# Reading the interface between a nanobody and a HigA antidote protein

The target is an addiction module antidote protein of the HigA family, from Acidaminococcus. Its binding site is mostly helical, and the binder is a 119-residue nanobody.

Target sequence: MSNTIVYEDGTAFHPGSYLEDLLDDWQMTPAQFAHKLGKPLETVDQLLAGEIPVDLELASKLEEATEISAAAWLNLQFMFDEKVEAHKK

Starting nanobody: EVQLLESGGGEVQPGGSLRLSCAASGFTFEDEAMSWYRQAPGKQREWVSVIGQNGRTYYAESVKGRFTISRDNAKNTLYLQMSSLRAEDTAVYYCAKFAVDGRRFPEYWGQGTLVTVKP

Computed backbone of the complex, before any changes:
């Protein structure tokens, strides 16, 4: 599971790490969330593992399921991507 | 308090250009990624572009090659240079920033500036 990457100067958190925290707070399984999200369980598992990005369509679905705005989800993805890019070389 | 104030909107012919500005205050502007969004009447607000604190830029596919996001950290100002404008670009354009505070995700939006591309 690689939704968090630890670097010397900080940590990159994939949006999936925030979803993991939400599901834990809600005591909701990935399968229950997949039903709420309207996506296959595989998609939720991949998101939780940091294996797929949050794109515009997924961000919209996440807004409906979590009441966290699509814009906030997209920003979390941008923050992750920026941190990862800064540590490539 | 965070304030974001957009300006530069107006009416333009297809193929025309406009430059939008967003004056920012109440936070350390240079430490923040800044975004443009837009909302056409009756539609969901959609992402347009983002510029990172390190100056990296990203664009929605629908505007790539036509719009340029930039920032002037000395003036606490975000810009969007729009060119080759089309009717589908008609929308209220919003400057935005987003924060993470533990498990809270505060959102800050400007009032918006209207861009109308005449048919």
């Amino acid at each position: 599971m690689s939704n968090t990457i630890v670097y010397e100067d900080g940590t990159a958190f994939h949006p999936g790490s925030y979803l993991e925290d939400l599901l834990d707070d809600w005591q909701m399984t990935p399968a229950q969330f997949a039903h709420k999200l309207g996506k296959p369980l595989e998609t939720v598992d991949q998101l939780l593992a940091g294996e797929i990005p949050v794109d515009l369509e997924l961000a919209s679905k996440l807004e409906e399921a979590t009441e966290i705005s699509a814009a906030a989800w997209l920003n979390l993805q941008f923050m992750f991507d920026e941190k990862v890019e800064a540590h490539k070389k | 308090e965070v304030q974001l104030l957009e300006s530069g909107g107006g009416e333009v012919q297809p193929g025309g250009s406009l430059r939008l500005s967003c004056a920012a205050s109440g936070f350390t502007f240079e430490d923040e990624a800044m975004s443009w969004y837009r909302q056409a009447p009756g539609k969901q607000r959609e992402w347009v572009s983002v510029i990172g604190q390190n100056g990296r830029t990203y664009y929605a596919e629908s505007v790539k090659g036509r719009f340029t996001i930039s920032r002037d950290n000395a003036k606490n100002t975000l810009y969007l240079q729009m060119s080759s404008l089309r009717a589908e670009d008609t929308a209220v354009y919003y400057c935005a920033k987003f924060a993470v505070d533990g498990r809270r995700f505060p959102e800050y939006w400007g009032q918006g500036t209207l861009v109308t591309v005449k048919p």

Numbering is sequential along each chain and follows no antibody scheme. Target residues are always labelled as such, and all others belong to the binder.

At the start, the binder's CDR2 loop region lies against target F78, E82 and E85. Its CDR3 loop reaches hydrophobic target residues, including Y18, I68 and L76, and polar ones, including target D21, D25 and S69.

All structures and mutation effects here come from computational prediction, not measurement. Each mutant is built on and compared with the reference, meaning the best design so far.

## G52A

With G52A in place, the binder is predicted to hold the target far more loosely. G52 in CDR2 only grazes target E82, and the alanine mutant cannot be placed reliably on the target. The loop may need glycine's small size or its freedom to adopt unusual backbone angles. G52 stays.

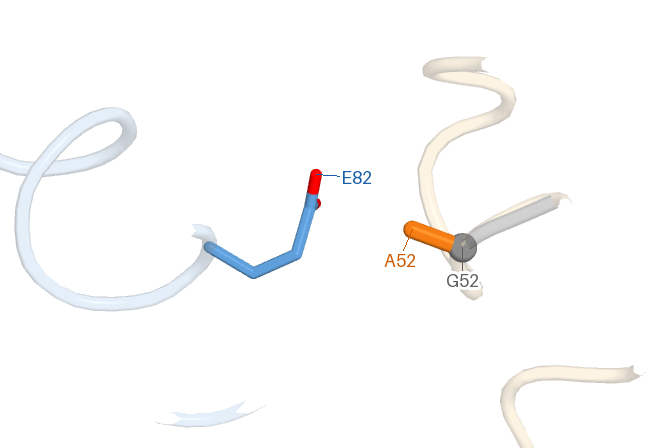
G52A beside target E82, with the old side chain in gray, the new one in orange and target residues in blue. In every panel, a dashed line is a polar contact in that particular model; a bond that most other predictions lack is treated as absent in the text.

## F98I

Relative to the reference, F98I is predicted to bind about the same. F98 in CDR3 rests against target A71 and N75, whereas isoleucine meets target A72 and makes a backbone hydrogen bond to target N75. The binder shifts and trades several contacts elsewhere, so gains may offset losses. The reference keeps F98.

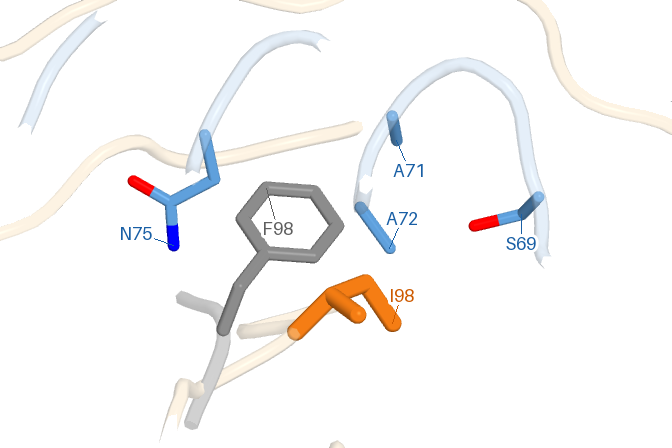
F98I with target S69, A71, A72 and N75.

## N54F and R56Q

Together, N54F and R56Q likely favor complex formation. N54 hardly reaches target E82, but phenylalanine lies against target E82 and A86. Glutamine gives up the salt bridges from R56 to target E82 and E85, while residues 53 to 56 all gain backbone hydrogen bonds to target E82.

CDR2 seems better seated, although this mutant alone cannot show which mutation is responsible. Both enter the new reference.

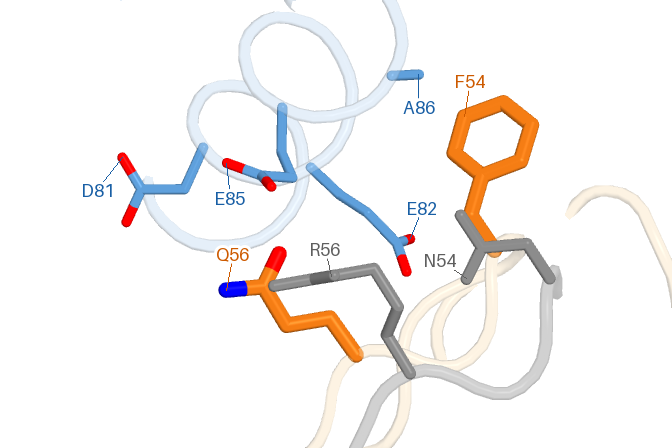
N54F and R56Q with target D81, E82, E85 and A86.

## F105V

Once F105V is made, modelled binding becomes much weaker. F105 in CDR3 contacts target Y18, I68 and L76, and the valine mutant has no dependable placement. Valine is also hydrophobic, but it is probably too short to span this patch. F105 is retained.

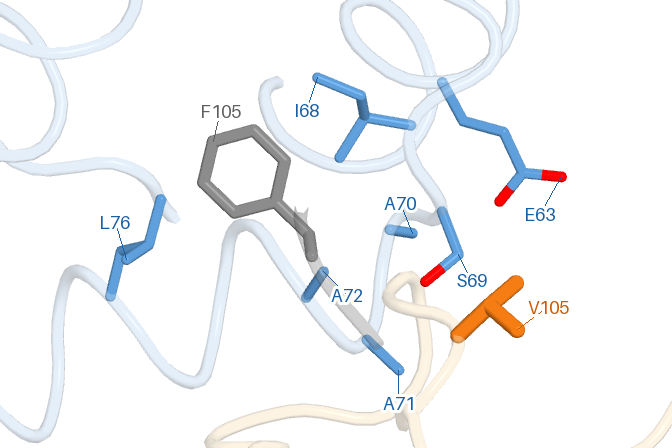
F105V with target residues including I68, S69, A72 and L76.

## Q53K

Compared with the reference, Q53K is expected to bind far worse. Q53 makes a backbone hydrogen bond to target E82, and lysine leaves the binder without a convincing pose. A positive charge might seem suited to this acidic helix, and the contacts do not explain the loss. Q53 stays.

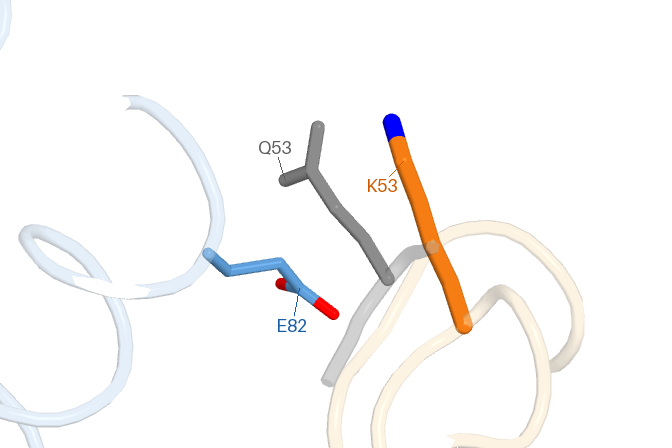
Q53K beside target E82.

## F54N

F54N likely disfavors complex formation. Restoring asparagine removes the packing against target A86 and leaves only a glancing contact with target E82. Residues 54 to 56 also lose their backbone hydrogen bonds to that glutamate. Because Q56 is unchanged, this comparison isolates a benefit from phenylalanine, which is kept.

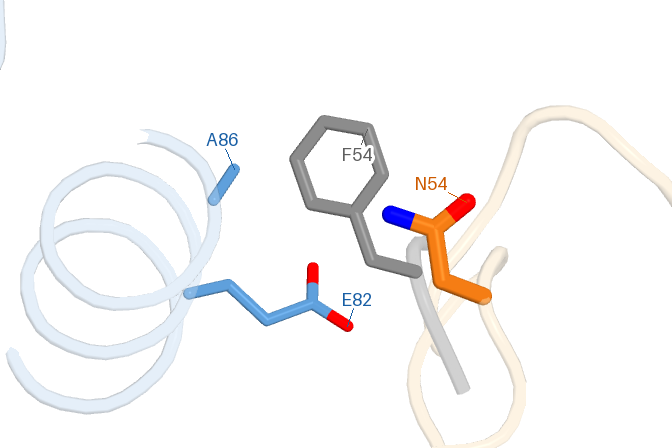
F54N with target E82 and A86.

## Q56R

With Q56R, the binder is predicted to grip the target more tightly. Arginine keeps glutamine's packing and backbone hydrogen bond at target E82, and adds packing and a salt bridge at target E85. Its long, positive side chain appears to suit these acidic residues.

The earlier paired gain therefore seems to come from N54F, despite R56Q. This mutant becomes the reference.

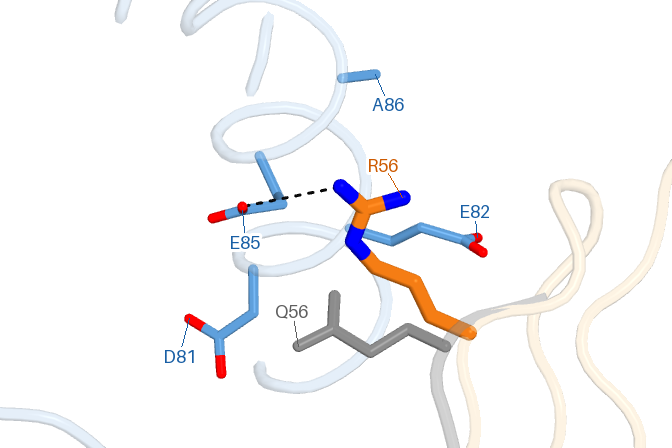
Q56R with target D81, E82, E85 and A86.

## F54G

Against the updated reference, F54G is computed to bind far worse. Phenylalanine's contacts with target E82 and A86 disappear, and glycine forms no lasting replacement. Q53 and G55 also lose their backbone hydrogen bonds to target E82, suggesting that one side chain helps position its neighbours. F54 remains.

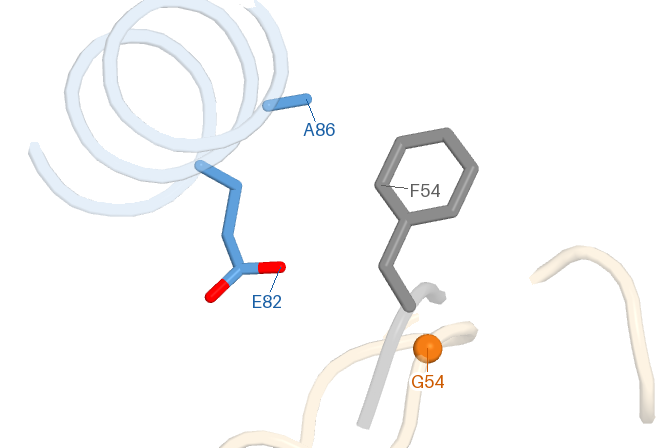
F54G with target E82 and A86.

## F105I

F105I likely disfavors complex formation by a wide margin. Isoleucine still touches target I68 and L76 and adds target A72, but it no longer reaches target Y18. Among other changes, R103 trades its salt bridge with target D21 for a hydrogen bond to that residue's backbone.

Taken with valine, this suggests that the patch needs the reach and flat face of an aromatic ring. F105 stays.

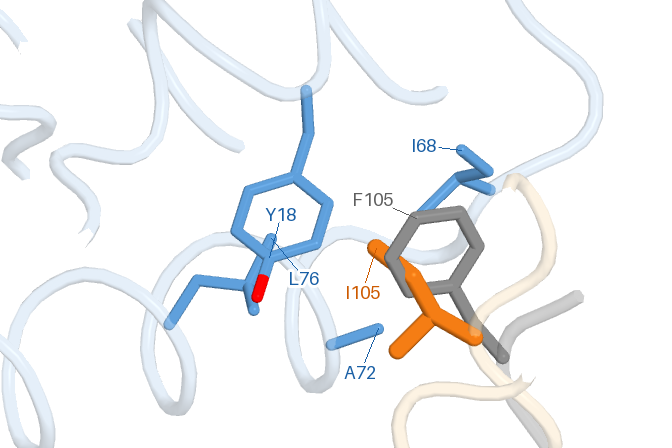
F105I with target Y18, I68, A72 and L76.

## E107H

Once E107H is introduced, predicted binding weakens sharply. E107 in CDR3 hydrogen-bonds to target S69, a loop residue, and the histidine mutant yields no trustworthy complex. Histidine can form hydrogen bonds too, but it may lack the geometry or charge that lets glutamate serve here. E107 is kept.

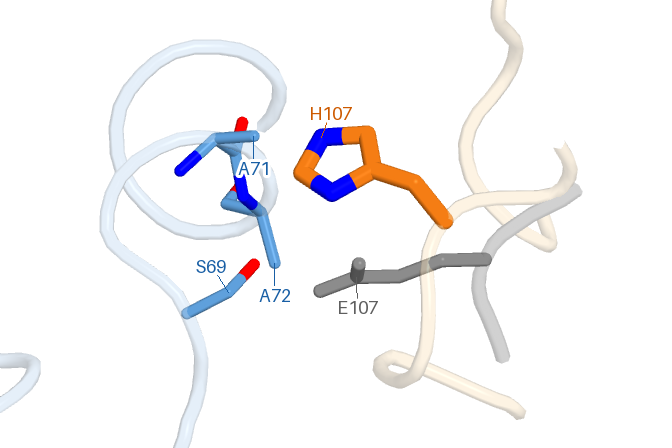
E107H with target S69, A71 and A72.

## F54L

Relative to the reference, F54L is predicted to bind worse. Leucine rests against target E82 and E85, giving up phenylalanine's contact with target A86 and its backbone hydrogen bond to target E82. Hydrophobic bulk appears to replace only part of what the ring provides, so the reference is unchanged.

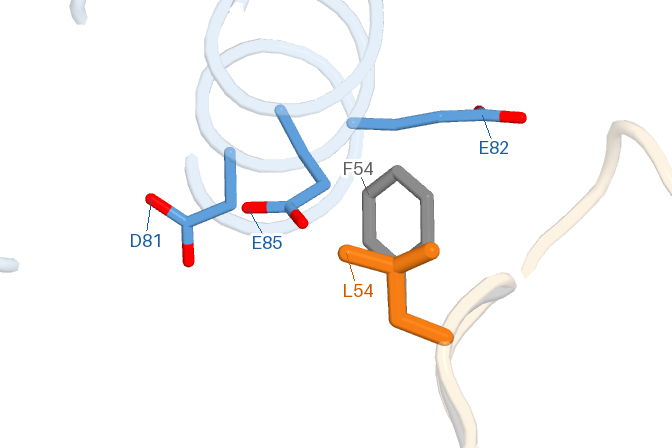
F54L with target D81, E82 and E85.

## F54K

F54K likely works strongly against complex formation. The ring that covers target E82 and A86 is gone, and no reliable arrangement emerges with lysine. As at position 53, a nearby glutamate is evidently not enough to make a positive charge useful. F54 is retained.

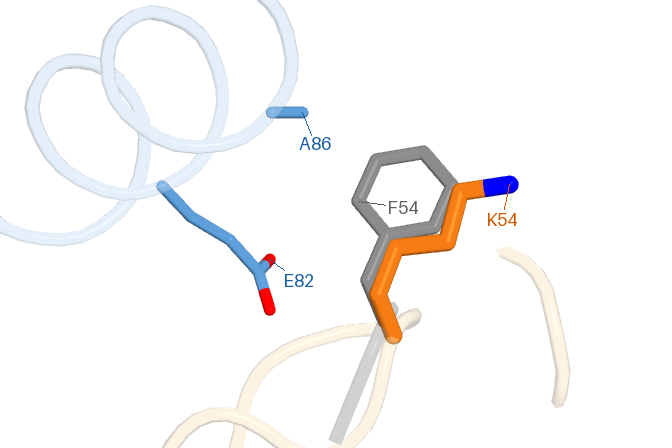
F54K with target E82 and A86.

## Y58E

With Y58E in place, the binder is predicted to bind far more tightly. Both tyrosine and glutamate at this CDR2 position lie against target F78, and the contact changes occur around them. A33 and R56 now meet target F78 while W47 leaves it. F98 gains target A72, and R56 stops packing against target E85 but keeps the salt bridge.

Removing the bulky tyrosine may let the surfaces settle together, though the contacts show no clear role for the negative charge. This mutant becomes the reference.

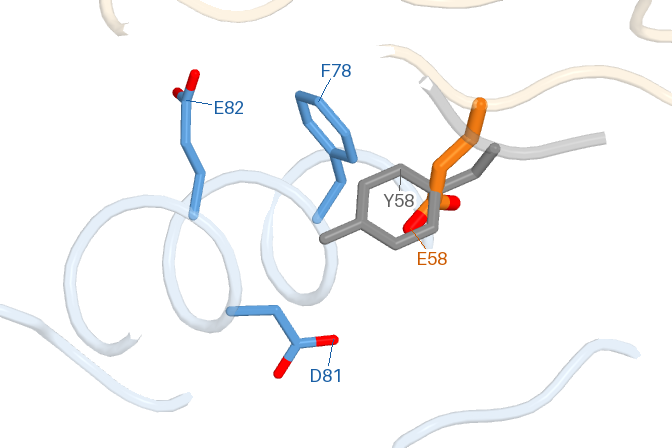
Y58E with target F78, D81 and E82.

## I51L and F98H

Compared with that reference, the I51L and F98H mutant is expected to bind far worse. I51 only brushes target F78, while F98 covers target A71, A72 and N75. The double mutant has no well-defined pose. A more polar ring may suit the two alanines poorly, or leucine may disturb CDR2, but the effects cannot be separated. Neither mutation is kept.

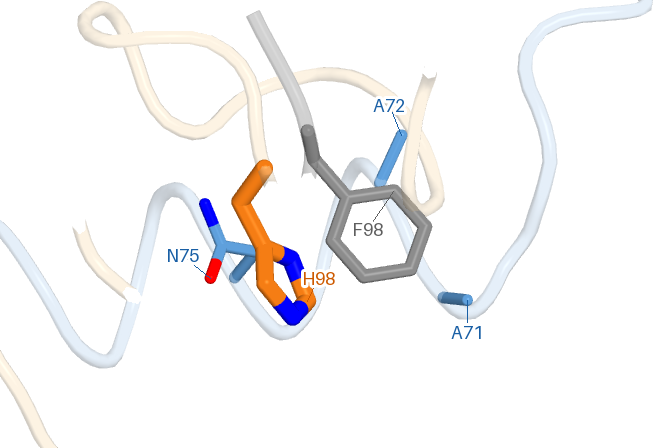
F98H with target A71, A72 and N75.

## R56G

R56G likely leaves complex formation about unchanged. Glycine loses arginine's packing against target F78 and E82 and its salt bridge with target E85. The backbone hydrogen bond to target E82 survives, and A33 gains a contact with target M79.

Arginine outperforms glutamine when Y58 is present, so its value may depend on its neighbours, or glycine's flexibility may compensate. With no clear gain, R56 stays.

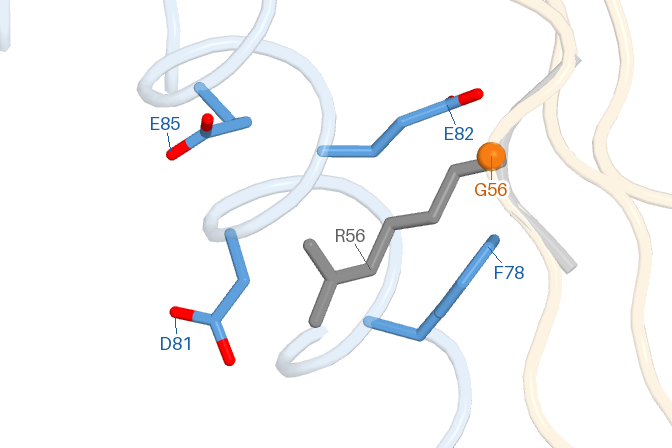
R56G with target F78, D81, E82 and E85.

## F98Q

Once F98Q is made, modelled binding is much looser. F98 sits against target A71, A72 and N75, and the glutamine mutant cannot be positioned with confidence. Since isoleucine is tolerated in the starting design, hydrophobic character may matter more here than aromaticity. F98 remains.

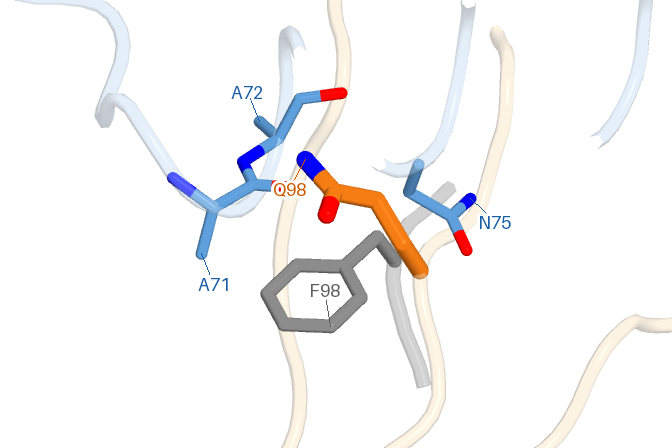
F98Q with target A71, A72 and N75.

## The design carrying N54F and Y58E

The best design overall differs from the start by N54F and Y58E. It is predicted to bind far better than the start, and its interface is modelled with confidence.

Final nanobody: EVQLLESGGGEVQPGGSLRLSCAASGFTFEDEAMSWYRQAPGKQREWVSVIGQFGRTEYAESVKGRFTISRDNAKNTLYLQMSSLRAEDTAVYYCAKFAVDGRRFPEYWGQGTLVTVKP

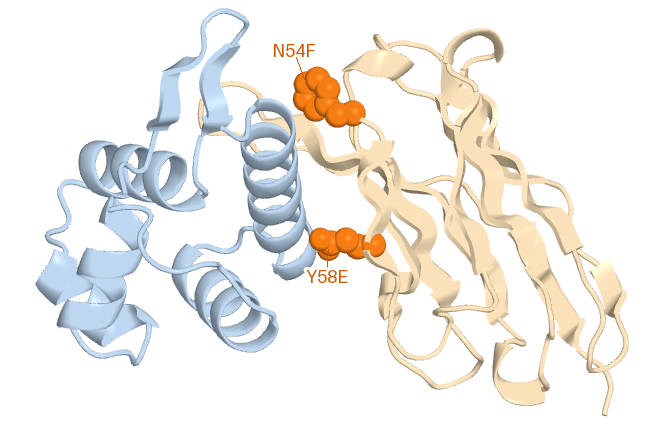
The whole final complex, with the target in pale blue, the binder in pale orange and side chains that differ from the start as orange spheres.

## What this target wants from a binder

Along the target helix from F78 to A86, the predictions favor a closely seated CDR2, with residues 53 to 56 making backbone hydrogen bonds to target E82. They prefer phenylalanine at 54 over every alternative tried, and glutamate over tyrosine at 58. At 56, arginine is favored over glutamine, although glycine does about as well as arginine alongside E58.

In CDR3, they favor an aromatic F105 spanning target Y18, I68 and L76, a hydrophobic residue at 98 beside target A71 and A72, and E107 as a hydrogen-bond partner for target S69. R103 forms salt bridges with target D21 and D25, but no mutant tests their importance.

The predictions argue against replacing G52 with alanine, placing lysine at 53 or 54, or stripping away the side chain at 54. They also disfavor smaller aliphatic residues at 105, glutamine at 98 and histidine at 107.